Mutating an antibody against a DUF2262 domain-containing protein

The antibody covered a mostly helical surface, edged by loops, on a DUF2262 domain-containing protein from Bacillota. All structures and changes in binding described here were computed, with none measured.

Target: MNLRYVKGSYIDEIPVEGRPVLFVLEGLEEGRCKEAKTYSEAVWEWILSHRLRVMAHAPLLAKFKNERWRNDGEPEITADQIRAYLERINSVYVTYNGDFDVFFATNEIFGDYAIVITMSRDYQFKGLRLL

Starting antibody Fv: VH: DVQLQESGPSLVKPSQTLSLTCSVTGDSVTNDFWSWIRKFPGNRLEYMGYVALDGYTAYNPSLKSRISITRDTSKNQYYLDLNSVTTEDTATYYCANDHLDYWGQGTLVTVSA VL: DIVLTQSPATLSVTPGNSVSLSCRASQSIFNFLHWYQQKSHESPRLLIKFANQLESGIPSRFSGSGSGTDFTLSINSVETEDFGMYFCQQSRTELYTFGGGTKLEIK

Folding the sequences together gives this model.
């Protein structure tokens, strides 16, 4: 990672399969670049190495989409189709020693909203939302 | 809180399938990842694999096509099937949750002719 | 595969003395290292998670340190209930691996 401190946050754009993923670390003061780098690399490596744990809630999202977010005439969506959106990370927002959020673009399946998966600092699932 | 308990045969013949059940109480099997771990004679632990809350699985490559981990959400149980066993599969088998902070008591399975 | 090497294999100690157990990883595992105790005829018990975080209900005489490749479990003033096997486990990869264990026994 090559984090830069910008307006209160450490920020990098990480190329993944030729596309940038925005990575933001908050809650760590300026001038602590080594700590920011070490912490952020651990979180990022965990996300890459544990994709099934990040994507595990696809069935819940499919159920929610089909029951509460379907337009008239729209076909039902499967959990596998939701998982396809969850394979492509758009951005990651991390609080130092706190929760982190992984954002996924949905290509308008939930309007202009992104899928957000929140994980604890202990890498446990805390929730999902549309934002 | 969460409790796990293994059940199944204690003796299996070579070439047969080892089948174990883990009964989960205090949580739903759909709420976590659920693991199987085994401990060989001589105190070597091996992580065998897991079933995710969405039903996906991941298996230790050393077990490849021999292993299957499944679940039954109506019974709140998950299962281990290990095919074509040999005496080298003799071990104490444990079920556990994702972060390995809850373990079953373990069940010794002996593979012997 | 990430190999975890524990040393020593056996550690003899008189109750009241302090000990340190080593776990080395074949490559960096950041802080994704966890320590377990297993007494005879019991299942493993989580002691320390993420290198240095004491699990709820574990006595404060247990502590963990290290990051990257070198990790240490320390037991300050060993008690008779502490004898048994100690294992380290890594969770950097999707499929976990364990160290070979250290047997803590009475001197």
């Amino acid at each position: 990672m090559n984090l830069r401190y910008v307006k209160g946050s450490y920020i990098d754009e990480i190329p993944v399969e030729g596309r940038p993923v925005l990575f933001v670390l908050e809650g760590l003061e300026e001038g602590r670049c080594k700590e920011a780098k070490t912490y952020s690399e651990a979180v990022w490596e965990w996300i890459l190495s544990h994709r099934l744990r990040v994507m595990a809630h696809a069935p819940l999202l499919a159920k929610f989409k089909n029951e509460r977010w379907r337009n008239d005439g729209e076909p039902e969506i499967t959990a596998d189709q939701i998982r396809a959106y969850l394979e492509r990370i758009n951005s990651v927002y991390v609080t130092y020693n706190g929760d982190f959020d992984v954002f996924f673009a949905t290509n308008e399946i939930f309007g202009d909203y992104a899928i957000v998966i929140t994980m604890s600092r202990d890498y446990q699932f805390k929730g999902l939302r549309l934002l | 809180d969460v409790q796990l308990q293994e059940s199944g045969p204690s003796l299996v013949k070579p070439s047969q399938t080892l089948s174990l059940t883990c009964s989960v109480t205090g949580d739903s099997v759909t709420n976590d990842f659920w693991s199987w771990i085994r401990k060989f004679p001589g105190n070597r632990l091996e992580y065998m694999g897991y079933v995710a809350l969405d039903g996906y699985t991941a298996y230790n490559p050393s077990l490849k096509s021999r292993i299957s981990i499944t679940r039954d959400t109506s019974k709140n149980q998950y299962y281990l099937d290990l095919n074509s066993v040999t005496t080298e599969d003799t071990a104490t088998y444990y079920c556990a949750n994702d972060h390995l902070d809850y373990w079953g008591q373990g069940t010794l399975v002996t593979v012997s002719a | 595969d990430i190999v975890l090497t524990q040393s020593p294999a056996t550690l003899s100690v008189t109750p009241g003395n302090s000990v340190s157990l080593s776990c080395r990883a074949s490559q960096s595992i950041f802080n994704f290292l966890h320590w377990y105790q297993q007494k005879s005829h019991e299942s493993p018990r989580l002691l320390i998670k993420f290198a240095n975080q004491l699990e709820s209900g574990i006595p404060s005489r247990f502590s963990g340190s290290g990051s990257g490749t070198d990790f240490t479990l320390s037991i300050n003033s060993v008690e008779t209930e502490d004898f048994g096997m100690y294992f380290c486990q890594q969770s950097r990869t999707e499929l976990y691996t364990f160290g070979g264990g250290t047997k803590l026994e009475i001197k």

Numbering runs sequentially along each chain. Antibody residues are marked heavy or light, and all others are the target's. Each step was compared with the template, the best design up to then.

1. Heavy D54V/D98W replaced two acids: heavy Asp54 (CDR-H2) touched Pro59 and paired with Arg83, while heavy Asp98 (CDR-H3) paired with Arg53. The variant ranked far lower and could not be placed reliably. Losing two salt bridges may explain this, though neither mutation was isolated.

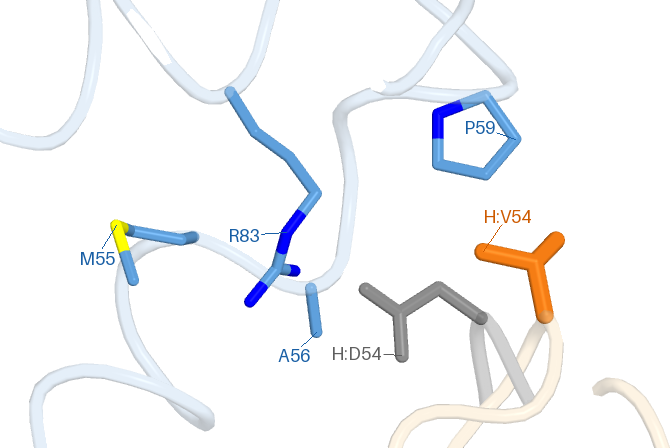
Heavy D54V on the template's pose near Pro59 and Arg83, with the old side chain gray, the new one orange and target residues blue. Each close-up shows one of several predicted models, with close polar atoms joined by dashes; the discussion ignores those that don't recur across predictions.

2. Light F50L changed a CDR-L2 ring that rested against Asp122 and Tyr123. The ranking fell sharply, and the binding mode became uncertain. Leucine is also hydrophobic, so this loop probably needed the ring's broad, flat face.

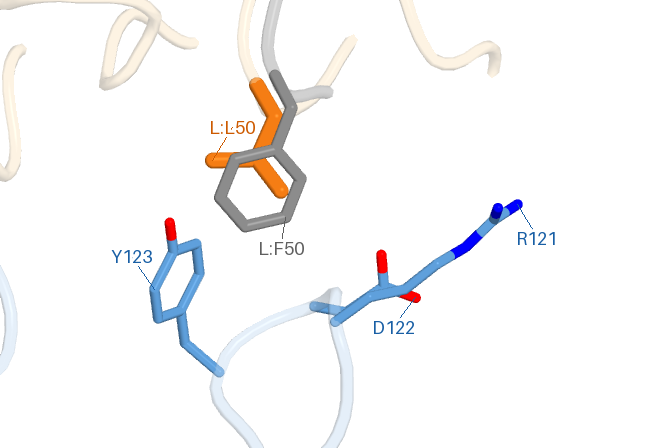
Light F50L beside Arg121, Asp122 and Tyr123.

3. Heavy D54F/Y56R altered two CDR-H2 neighbors of Arg83: heavy Asp54 formed a salt bridge with it, and heavy Tyr56 hydrogen-bonded to both it and Asp80. This pair ranked higher and became the template. Heavy Phe54 lay against Pro59 and Leu60, while heavy Arg56 paired with Asp80 and touched Arg83 despite their like charges. Either new interaction could have offset the lost bonds.

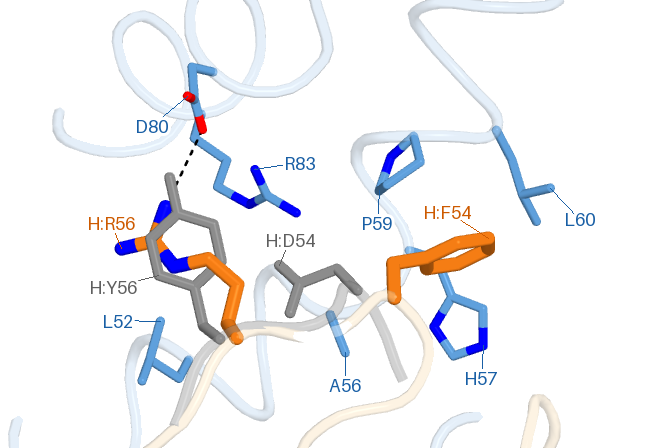
Heavy D54F/Y56R with Pro59, Leu60, Asp80 and Arg83.

4. Light F30N put a small amide in CDR-L1, where light Phe30 lay across Glu41, Ala42 and Glu45. It ranked far lower, with no dependable pose. Even beside acids a ring can cover nonpolar carbons, which asparagine presumably could not do as well.

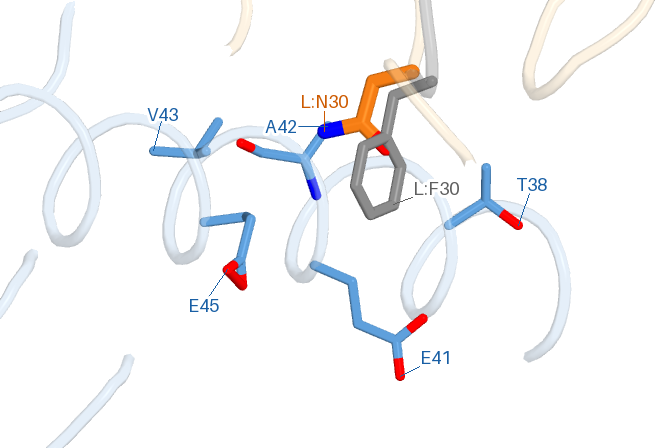
Light F30N on the template's pose near Glu41, Ala42 and Glu45.

5. Heavy Y50F/D98S removed the hydroxyl from heavy Tyr50, a CDR-H2 contact of Leu52, and the charge that heavy Asp98 offered Arg53. The design dropped far down the ranking, its placement unresolved. The missing salt bridge was a plausible cause, but the hydroxyl might also have mattered.

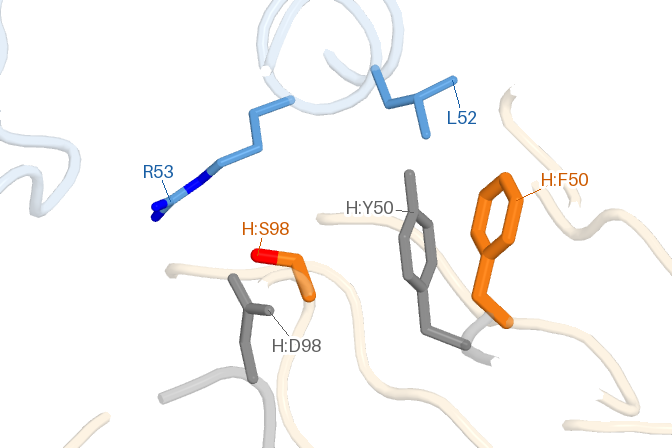
Heavy Y50F/D98S with Leu52 and Arg53.

6. Light F32T shortened a CDR-L1 residue that touched Ala42, Trp46 and Tyr123. A far lower rank followed, and no trustworthy complex emerged. Threonine was probably too small to fill this aromatic niche.

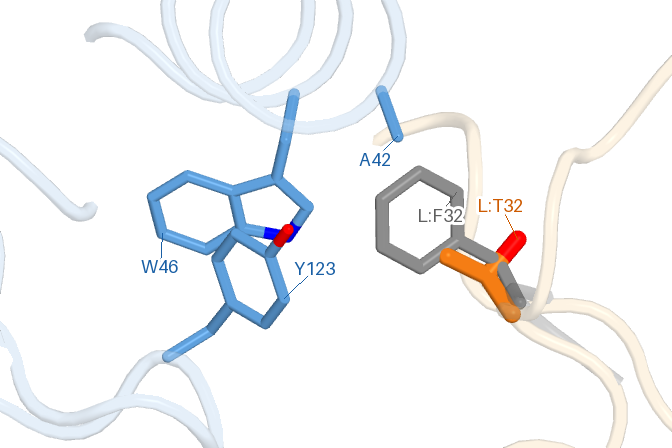
Light F32T on the template's pose near Ala42, Trp46 and Tyr123.

7. Heavy H99P introduced proline in CDR-H3, where heavy His99 leaned on Gln124. The variant ranked far below the template and lacked a convincing pose. Proline may have both removed that contact and distorted the backbone next to heavy Asp98.

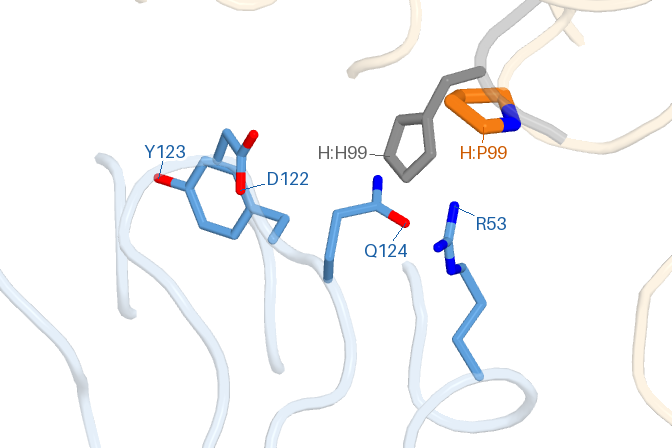
Heavy H99P with Arg53, Tyr123 and Gln124.

8. Light F30Y added a hydroxyl to the ring covering Glu41, Ala42 and Glu45. It ranked far lower. The tyrosine kept all three contacts, while elsewhere heavy Phe54 reached Ala56 and light Thr93 lost a backbone hydrogen bond to His50. These small shifts did not explain so large a drop.

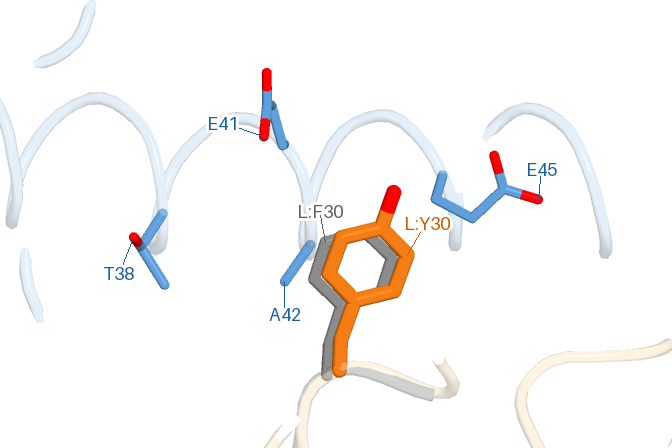
Light F30Y beside Glu41, Ala42 and Glu45.

9. Light F32V/Y96L replaced light Phe32, beside Trp46 and Tyr123, and light Tyr96 (CDR-L3), which touched and hydrogen-bonded to Arg53. The pair ranked far lower, leaving the pose in doubt. Valine likely underfilled the niche and leucine cannot make that bond, so either could have been responsible.

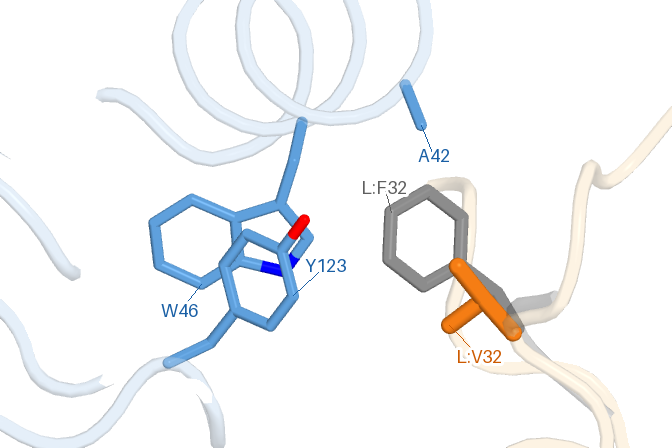
Light F32V on the template's pose near Ala42, Trp46 and Tyr123.

10. Light F30A cut the side chain over Glu41, Ala42 and Glu45 to a methyl group. The rank fell steeply, and the antibody found no reliable position. Alanine presumably left that stretch of helix uncovered.

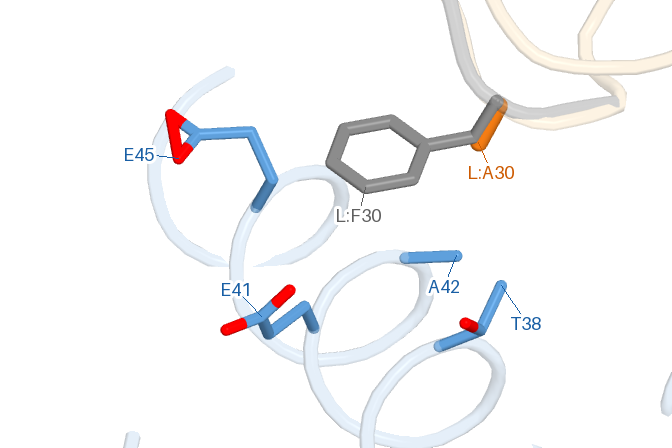
Light F30A on the template's pose near Glu41, Ala42 and Glu45.

11. Light F30M exchanged the same ring on that helix for a flexible, nonpolar chain. This also ranked far lower, without a credible pose. With asparagine, tyrosine and alanine all disfavored too, the site seemed to need phenylalanine's particular shape and unsubstituted ring.

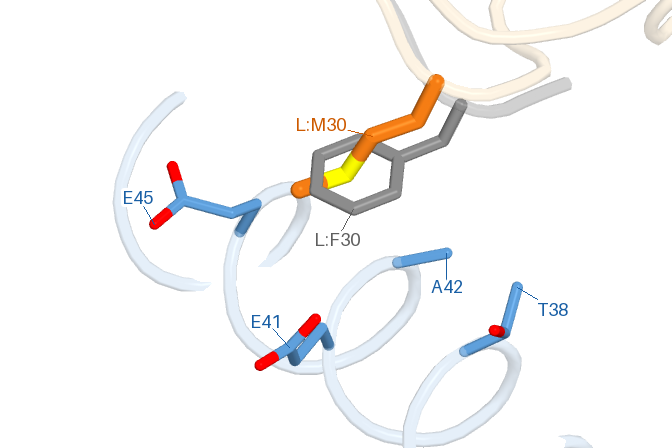
Light F30M beside Glu41, Ala42 and Glu45.

12. Heavy Y50K/L53M changed the CDR-H2 residues touching Leu52 and His57, respectively. The result ranked far lower. The antibody adopted a different pose, with heavy Met53 against Leu61, Phe64, Leu128, Arg129 and Leu130, and heavy Lys50 holding no consistent contact. A positive charge near Leu52 and Arg53 may have disfavored the original pose, although methionine's share was unknown.

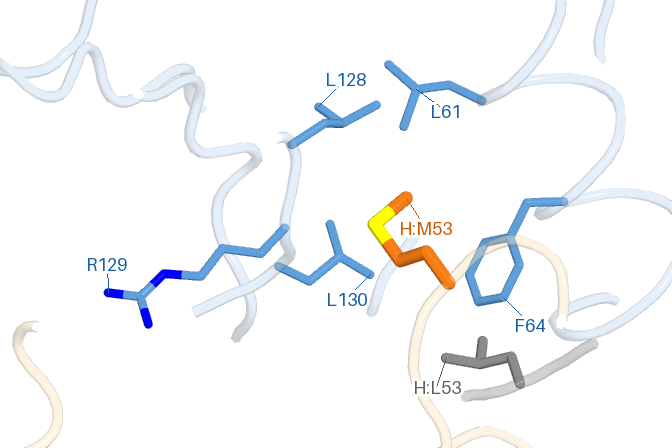
Heavy L53M with Leu61, Phe64 and Leu128 to Leu130, the template laid onto the variant's pose.

13. Heavy D98E lengthened the acid paired with Arg53 by one carbon. The variant ranked far lower and had no well-defined pose. Since the charge was preserved, the acid's exact reach probably mattered.

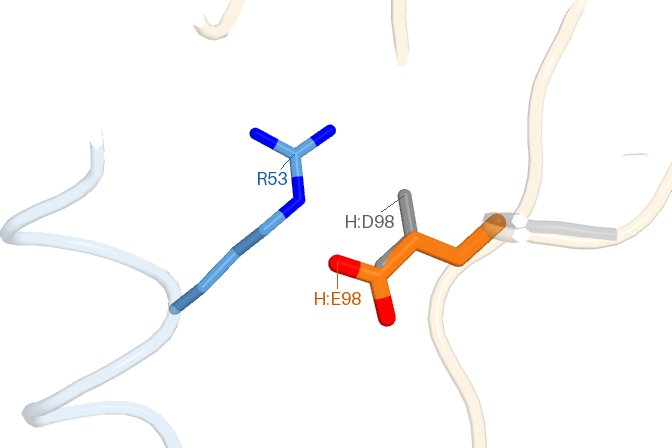
Heavy D98E on the template's pose beside Arg53.

14. Light F50R/E94T replaced light Phe50, against Asp122 and Tyr123, and light Glu94 (CDR-L3), whose backbone hydrogen-bonded to Arg53. Together they ranked far lower, with no dependable placement. Step 2 suggested that losing the ring could suffice, even with an acid nearby for arginine, but threonine may have contributed.

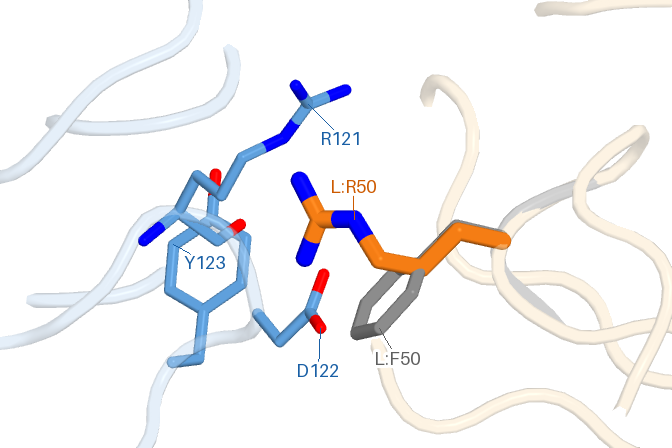
Light F50R on the template's pose near Arg121, Asp122 and Tyr123.

15. Heavy Y50L put a smaller hydrophobic residue in place of the tyrosine on Leu52. It ranked higher and was carried forward. The leucine only grazed Leu52 and Arg53, but light Arg92 gained a backbone hydrogen bond to Ser49, and light Glu94 now touched His50 and bonded to the Leu52 backbone. Backbone bonds from light Thr93 to His50 and light Glu94 to Arg53 disappeared, as did heavy Asp98's packing against Arg53. Reduced bulk may have let CDR-L3 settle more favorably.

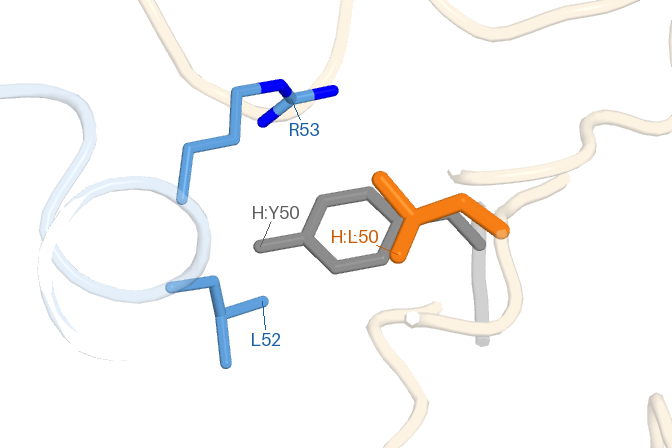
Heavy Y50L beside Leu52 and Arg53.

16. Light F32W enlarged the ring among Ala42, Trp46 and Tyr123. This design ranked lower. Tryptophan kept those contacts, reached Glu45 and hydrogen-bonded to Tyr123, and light Glu94 gained a bond to the Arg51 backbone. However, the framework residue light Lys49 lost its salt bridge with Asp122, perhaps because the larger ring shifted the fit.

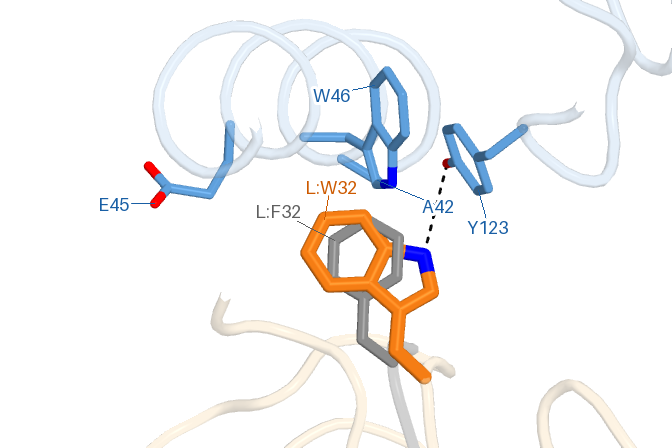
Light F32W with Ala42, Glu45, Trp46 and Tyr123.

17. Heavy F54D returned aspartate to a position where phenylalanine now touched Ala56 and Pro59. The reversion ranked higher and became the template. Heavy Asp54 retained both contacts and restored the Arg83 salt bridge, which likely accounted for the gain. This suggested that heavy Y56R had driven step 3, although heavy Y50L had since changed the background.

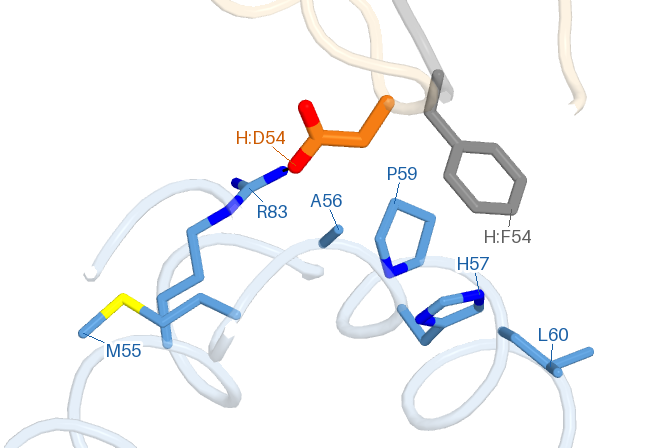
Heavy F54D with Ala56, Pro59 and Arg83.

The best design was that of step 17, which differed from the start only by heavy Y50L/Y56R. It ranked far higher than the start, with a confidently predicted interface. Heavy Arg56 now rested on Leu52 and Arg83, without its earlier Asp80 salt bridge.

Final antibody: VH: DVQLQESGPSLVKPSQTLSLTCSVTGDSVTNDFWSWIRKFPGNRLEYMGLVALDGRTAYNPSLKSRISITRDTSKNQYYLDLNSVTTEDTATYYCANDHLDYWGQGTLVTVSA VL: DIVLTQSPATLSVTPGNSVSLSCRASQSIFNFLHWYQQKSHESPRLLIKFANQLESGIPSRFSGSGSGTDFTLSINSVETEDFGMYFCQQSRTELYTFGGGTKLEIK

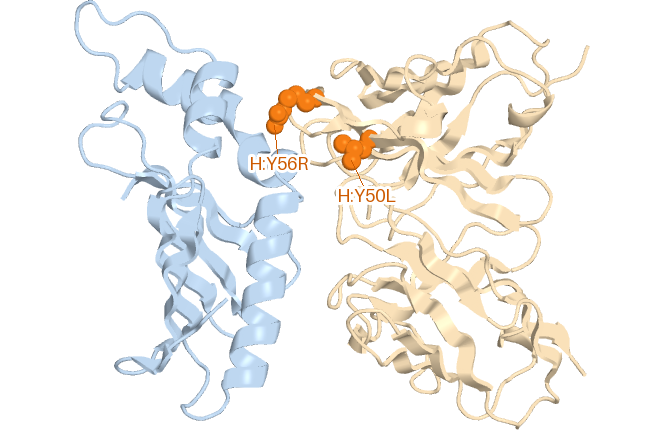
The final complex, with the target pale blue, the antibody pale orange and side chains differing from the start as orange spheres.

Against this target, the predictions favored three light-chain phenylalanines: light Phe30 over Glu41, Ala42 and Glu45, light Phe32 beside Trp46 and Tyr123, and light Phe50 on the Asp122 loop. They also favored short acids facing the target's arginines, heavy Asp98 at Arg53 and heavy Asp54 at Arg83, along with a compact heavy Leu50 and, less directly, heavy Arg56. Heavy His99 at Gln124 was best kept, and the salt bridges from light Lys49 to Asp122 and light Arg92 to Glu45 persisted without being mutated. The models argued against replacing any of the three rings, lengthening heavy Asp98 or putting proline beside it, even where a substitution looked conservative or added contacts.